User: Which surface of the Pseudomonadota UPF0102 protein D6727_10425 does this minibinder cover?

Target: MPGPTRSRRRRRPTDTGGDAAHLRAGRRAEQLALAFLRRRGLRLVARNFSCRLGEIDLIMRAGACLVFVEIRYRRDSRRMTPAETIGPAKQRRILRTAQYFLQCHPRYAALALRFDLVALSGPLERVTLSWQRGIFEDAGPA

Starting binder: MRIDLDELDLDDDNNVVNIWLDEDGTLFFFYVKDGDLYVEVVSPDDDDRASSAIPIRRLRRRR

Model: It covers a strand with its nearby loops, and a helix face running from Leu32 to Arg40. All structures and outcomes here are computed rather than measured, so real binding may differ.

The binder's first strand pairs with the target's: Asn15, Val17, Ile19 and Leu21 make backbone hydrogen bonds to target Trp131, Leu129, Val127 and Glu125, respectively. Binder Val17, Ile19, Leu27 and Phe29 cover the helix's nonpolar Leu32, Ala35 and Phe36. Around them, binder acids form salt bridges to target arginines: Glu7 to Arg126, Asp9 and Asp11 to Arg79, Glu40 to Arg39, and Asp48 to Arg38.

User: What do Asp9Pro, Leu27Tyr and Tyr31Met do to the binder?

Model: Computed binding goes down. Proline removes the loop charge that pairs with target Arg79, while tyrosine puts a larger, more polar group where the second strand meets target Leu32. Either could hurt, but the design has no reliable placement from which to read new contacts.

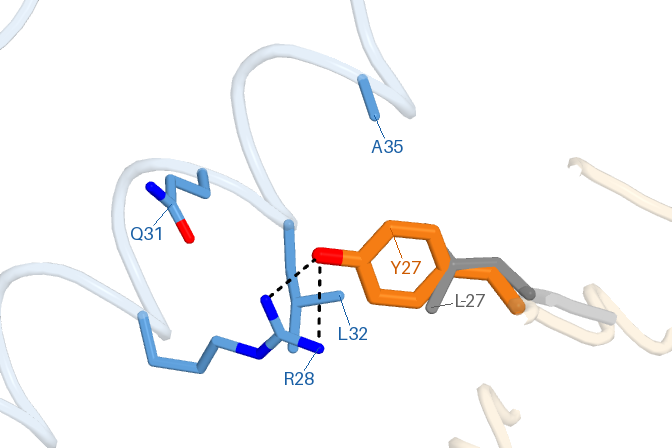
Leu27Tyr is shown near target Leu32 and Ala35, with the old side chain gray, the new one orange and target residues blue. These views use one predicted model apiece and draw its polar contacts as dashes; a bond that most other predictions lack is treated as absent in the text.

User: What about Val16Glu, Val17Phe and Tyr31Glu?

Model: This is a poorer predicted binder than the start. Binder Val16 and Tyr31 only graze the target, whereas Val17 nestles against target Phe36 and Leu129. A phenyl ring may crowd that spot, though the new arrangement is uncertain and the added acids could contribute.

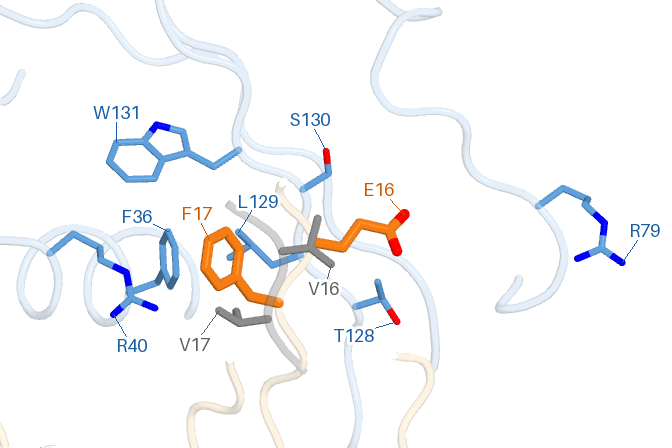
Val17Phe and Val16Glu appear with target Phe36, Arg79 and Leu129.

User: And Asn18Glu, Ile19Ser and Asp47Glu?

Model: They are predicted to diminish binding sharply. Of the original residues, only binder Ile19 makes substantial contact, with target Leu32, Val127 and Leu129. Small, polar serine would plausibly leave that greasy patch uncovered, but no dependable complex emerges to confirm it.

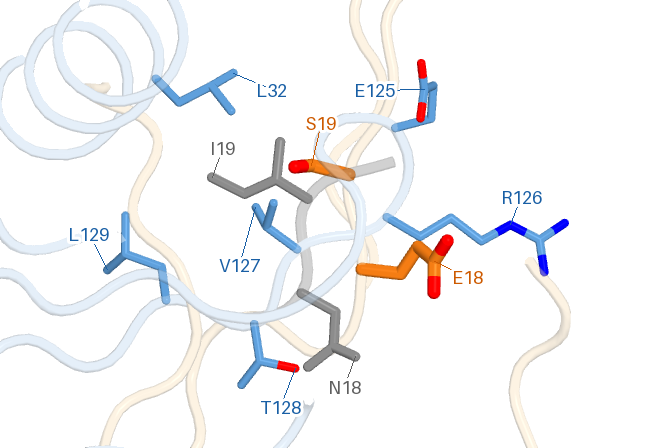
Ile19Ser and Asn18Glu are overlaid on the earlier pose beside target Leu32, Val127 and Leu129.

User: How do Leu21Arg, Glu40Gln and Asp48Pro fare?

Model: Computed binding falls, so the starting design remains the current lead. The binder gives up the acids that pair with target Arg39 and Arg38, and gains a positive charge on its first strand. That probably suits an arginine-rich surface poorly, although how this design would sit is unclear.

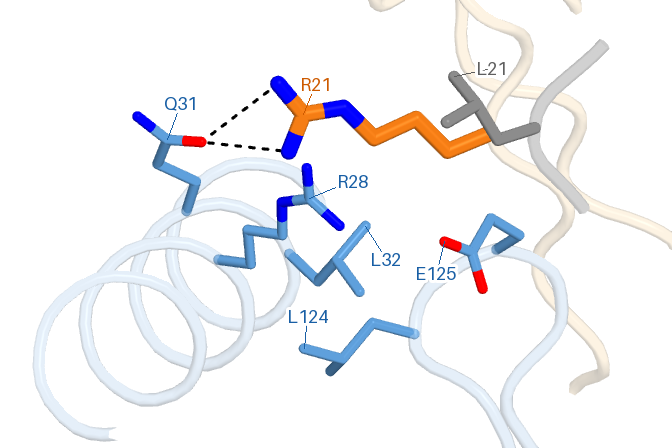
Leu21Arg is drawn with target Arg28, Leu32 and Glu125.

User: What happens with Asn14Gly and Leu21Val?

Model: Computed binding goes up, and this design becomes the current lead. Binder Val21 keeps leucine's backbone hydrogen bond and packing with target Glu125, while loop position 14 loses its hydrogen bond to target Arg40. These contacts don't explain the gain. Valine's preference for strands or glycine's freedom to turn might.

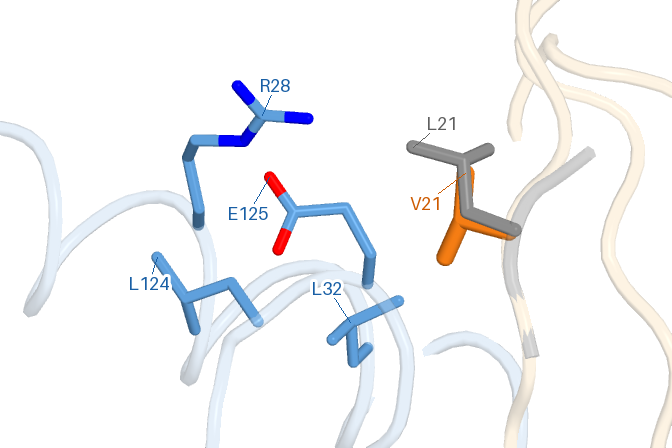
Leu21Val is shown beside target Leu124 and Glu125.

User: Does Trp20Tyr make a difference?

Model: Predicted binding is about the same, so the change is not kept. Either ring on the binder's first strand lies against target Arg126, suggesting that both offer a suitable flat surface. Binder Val16 loses its contact with target Arg79 at no evident cost.

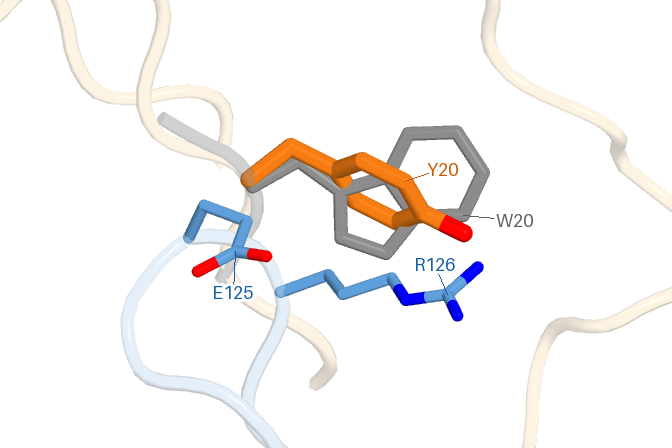
Trp20Tyr appears with target Glu125 and Arg126.

User: What of Ile19Arg, Tyr31Leu and Ala50Lys?

Model: The result is a far poorer predicted binder, with no trustworthy position on the target. Arginine brings a charge to the nonpolar patch that binder Ile19 covers, and lysine replaces a loop alanine resting against target Arg39. Both charge burial and repulsion are plausible causes.

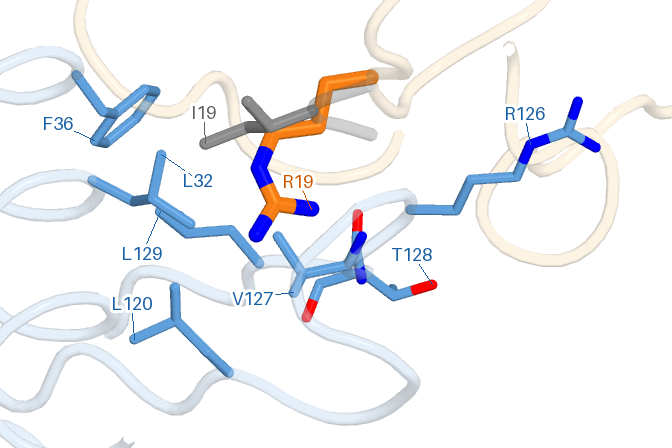
Ile19Arg is superimposed on the earlier pose among target Leu32, Phe36, Val127 and Leu129.

User: And Phe29Ile alone?

Model: It is predicted to boost binding and joins the current lead. On the binder's second strand, phenylalanine touches target Ala35, Phe36 and Arg39, while isoleucine touches just Phe36. Binder Asp9 and Val16 also let go of target Arg79, and binder Ile19 of target Leu129. The contacts therefore don't account for the improvement; perhaps a smaller, strand-favoring side chain fits more easily against the helix.

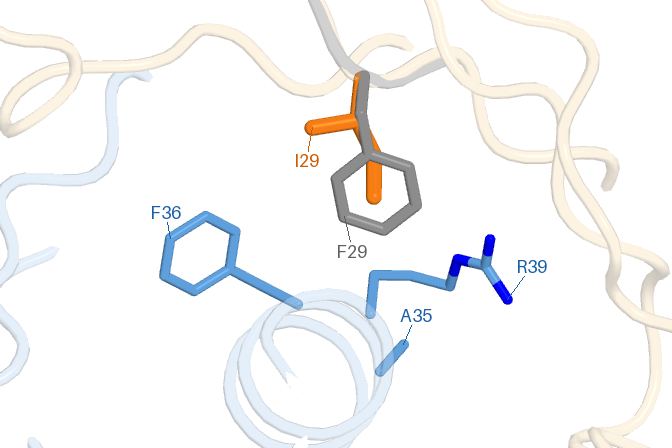
Phe29Ile is drawn with target Ala35, Phe36 and Arg39.

User: What does Arg49Lys do?

Model: Computed binding holds steady, and the current lead stays. This binder loop arginine has no lasting contact, and lysine merely brushes target Arg39, consistent with a peripheral swap that preserves charge.

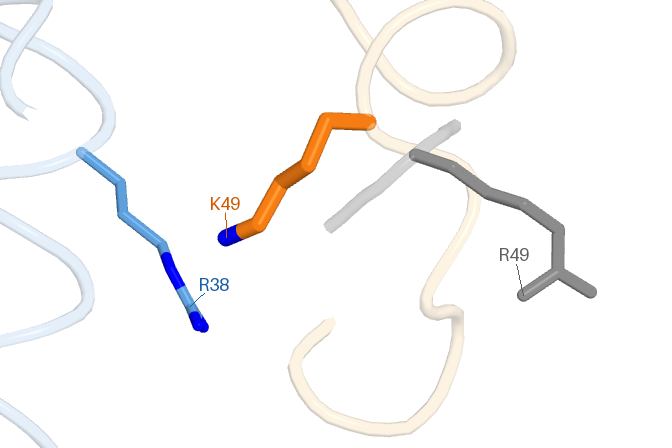
Arg49Lys is shown near target Arg38.

User: How about Val21Ala, Leu27Met and Tyr31Met?

Model: Computed binding drops steeply. Binder Ala21 retains the backbone bond to target Glu125 but loses valine's packing there. Binder Met27 reaches target Ala35 as well as Leu32, and Met31 gives up tyrosine's light touch on target Arg40. A less well supported strand end, or the cost of ordering flexible methionine, may outweigh the added contact.

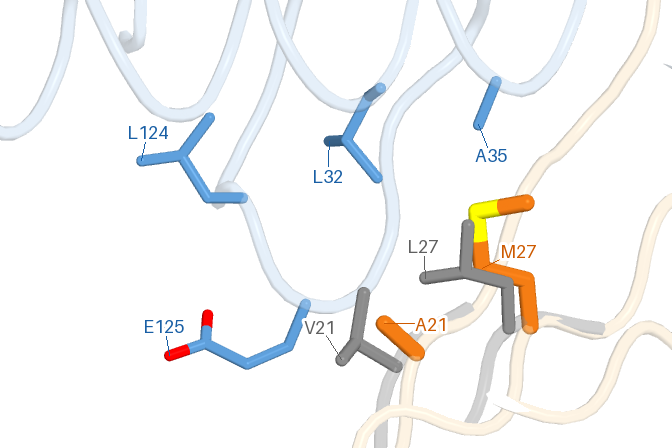
Val21Ala and Leu27Met appear with target Leu32, Ala35 and Glu125.

User: What follows from Ile19Arg, Val21Met and Asp46Tyr?

Model: Together they are predicted to diminish binding greatly, and the new contacts cannot be assigned. Binder Asp46 has no stable partner to lose, so suspicion falls on the first strand. There, arginine would face the target's nonpolar Leu32 and Val127, and methionine replaces the compact valine beside target Glu125.

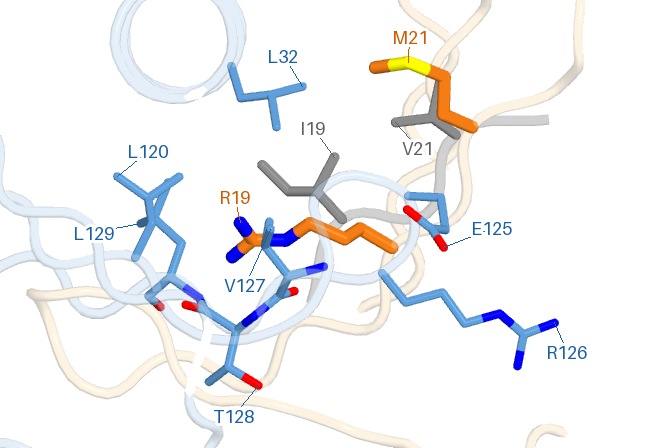
Ile19Arg and Val21Met are laid over the earlier pose near target Leu32, Glu125 and Val127.

User: And Ile19Phe, Glu40Trp and Asp48Glu?

Model: This is a much poorer predicted binder that finds no convincing fit. Phenylalanine is nonpolar but may be too bulky against target Leu32 and Val127. Tryptophan removes the third strand's salt bridge to target Arg39, while glutamate lengthens the acid facing target Arg38. This design cannot separate their effects.

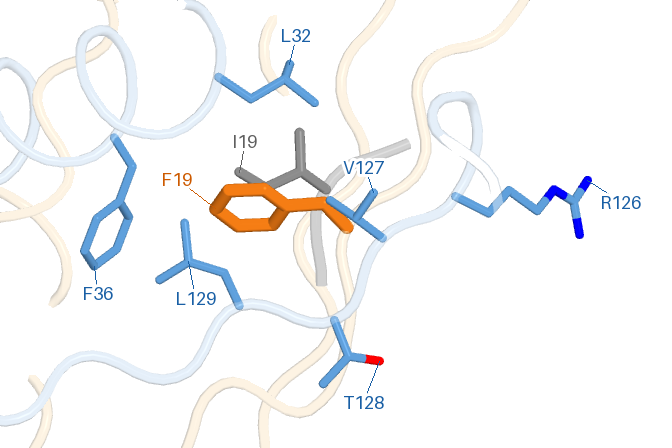
Ile19Phe is overlaid on the earlier pose with target Leu32, Phe36 and Val127.

User: What is the effect of Asp46Ser?

Model: Predicted binding is essentially unchanged, so aspartate stays. Neither side chain engages the target steadily from this loop. Binder Asp9 and Val16 regain their contacts with target Arg79, without a clear benefit.

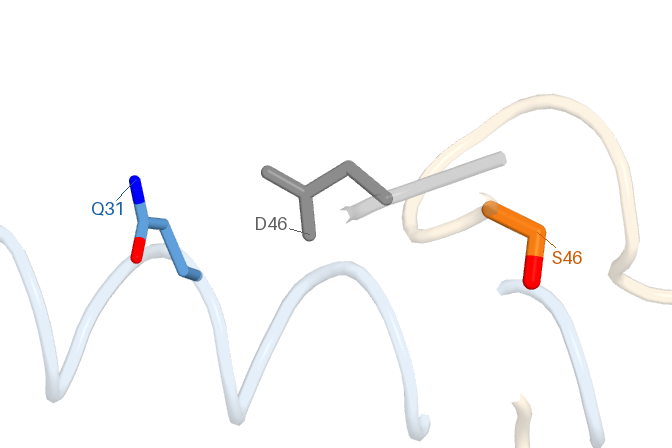
Asp46Ser is drawn with target Gln31.

User: And Ser52Asp?

Model: Computed binding stays level, and the change is left out. This loop position has no regular target partner before or after. A salt bridge appears between binder Asp47 and target Arg38, but such pairs often add little when exposed to water.

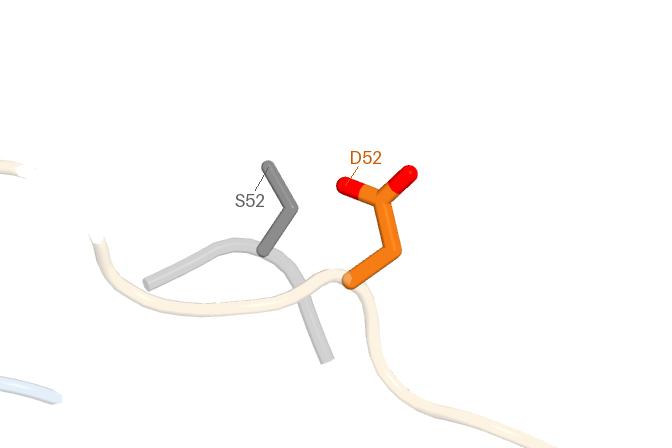
Ser52Asp is shown with the old binder laid onto the new pose and no target residue close enough to draw.

User: How do Tyr31Phe, Asp36Phe and Ser52Pro compare?

Model: They give a comparable predicted binder, leaving the current lead in place. Either ring at binder position 31 skims target Arg40, so the hydroxyl seems dispensable. Binder position 36, on the third strand, stays out of contact, and Pro52 only grazes target Arg39.

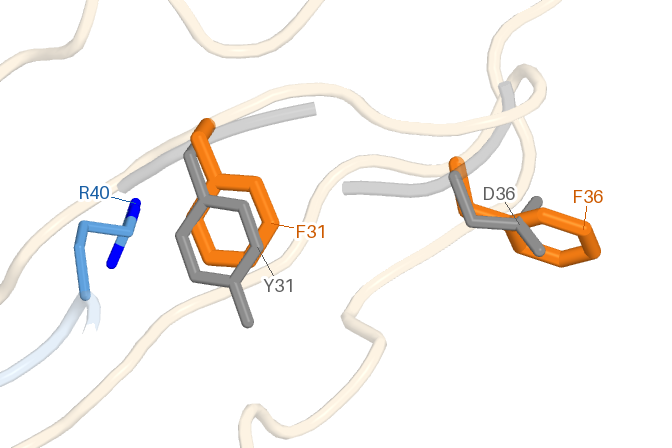
The binder changes Tyr31Phe and Asp36Phe appear with target Arg40.

User: What about Glu40Trp by itself?

Model: Computed binding goes down sharply, and the binder's placement becomes unreliable. Its Glu40 both lies against target Arg39 and pairs with that charge, which bulky, neutral tryptophan cannot do. Since this change suffices for a large loss, the earlier design containing it says little about Ile19Phe.

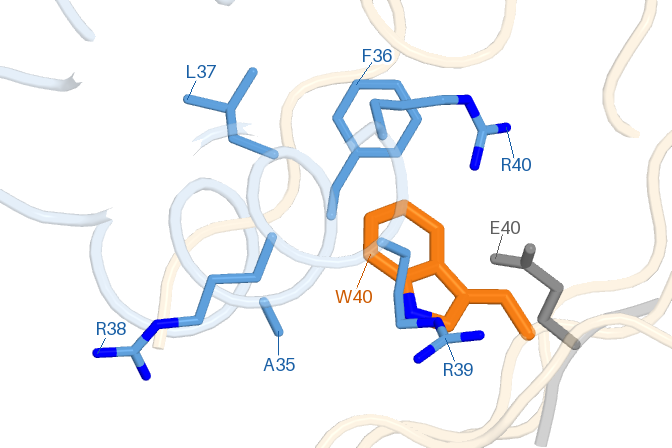
Glu40Trp is superimposed on the earlier pose beside target Ala35, Arg38 and Arg39.

User: What do Asn18Thr, Trp20Tyr and Asp47Pro give?

Model: They give a better predicted binder, and all three enter the current lead. Binder Thr18 rests against target Arg126, whereas asparagine only brushes target Val127 and Thr128. Binder Tyr20 keeps the ring contact with Arg126 and adds a hydrogen bond. Binder Pro47, at a previously unengaged loop position, meets target Ala35 and Arg38 and makes a backbone hydrogen bond to Arg39.

Elsewhere, binder Glu7 trades its salt bridge to Arg126 for a backbone hydrogen bond, Asp9 hydrogen-bonds to target Thr128, and Ile19 regains target Leu129. Trp20Tyr alone is neutral in an earlier lead, so the gain may need the other changes.

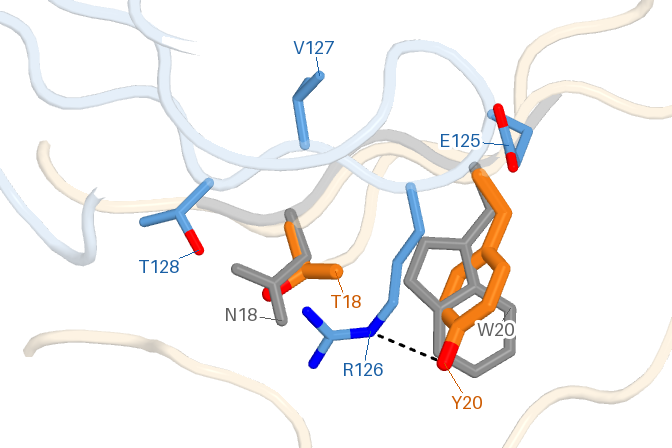
Trp20Tyr and Asn18Thr are shown with target Arg126, Val127 and Thr128.

User: Which design is best overall, and what does this target want from a binder?

Model: The current lead is best, and is a far better predicted binder than the start. It carries Asn14Gly, Asn18Thr, Trp20Tyr, Leu21Val, Phe29Ile and Asp47Pro.

Final binder: MRIDLDELDLDDDGNVVTIYVDEDGTLFIFYVKDGDLYVEVVSPDDPDRASSAIPIRRLRRRR

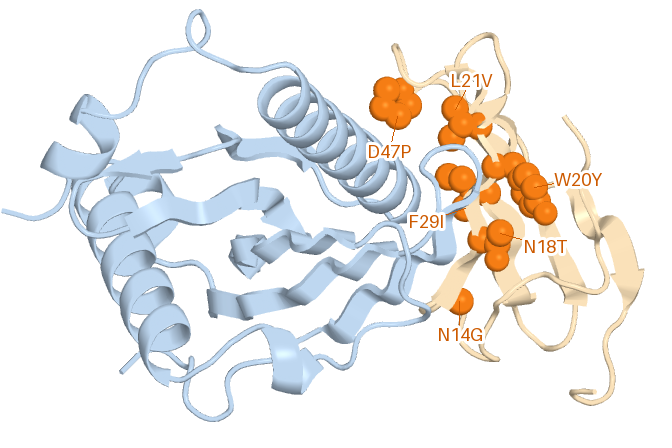
The final complex shows the target in pale blue and the binder in pale orange, with side chains that differ from the start as orange spheres.

The predictions favor a binder strand paired along target Glu125 to Trp131, with branched, nonpolar side chains at binder Val17, Ile19 and Val21. On the second strand, they favor keeping Leu27 against target Leu32, and isoleucine over phenylalanine at position 29.

The target's arginines call for both packing and polar partners. Binder Glu40 has the clearest support, opposite target Arg39, while binder Asp48 and Asp9 pair with target Arg38 and Arg79. Binder Thr18 and Tyr20 against target Arg126, together with Pro47 against the helix, are favored as a group. Binder positions 36, 46, 49 and 52 tolerate the changes in the neutral designs.

The predictions argue against tryptophan at binder position 40. Less directly, because the changes come in groups, they discourage polar or charged residues at 19, extra bulk at 17, alanine or long side chains at 21, and stripping away the acids that pair with the target's helix.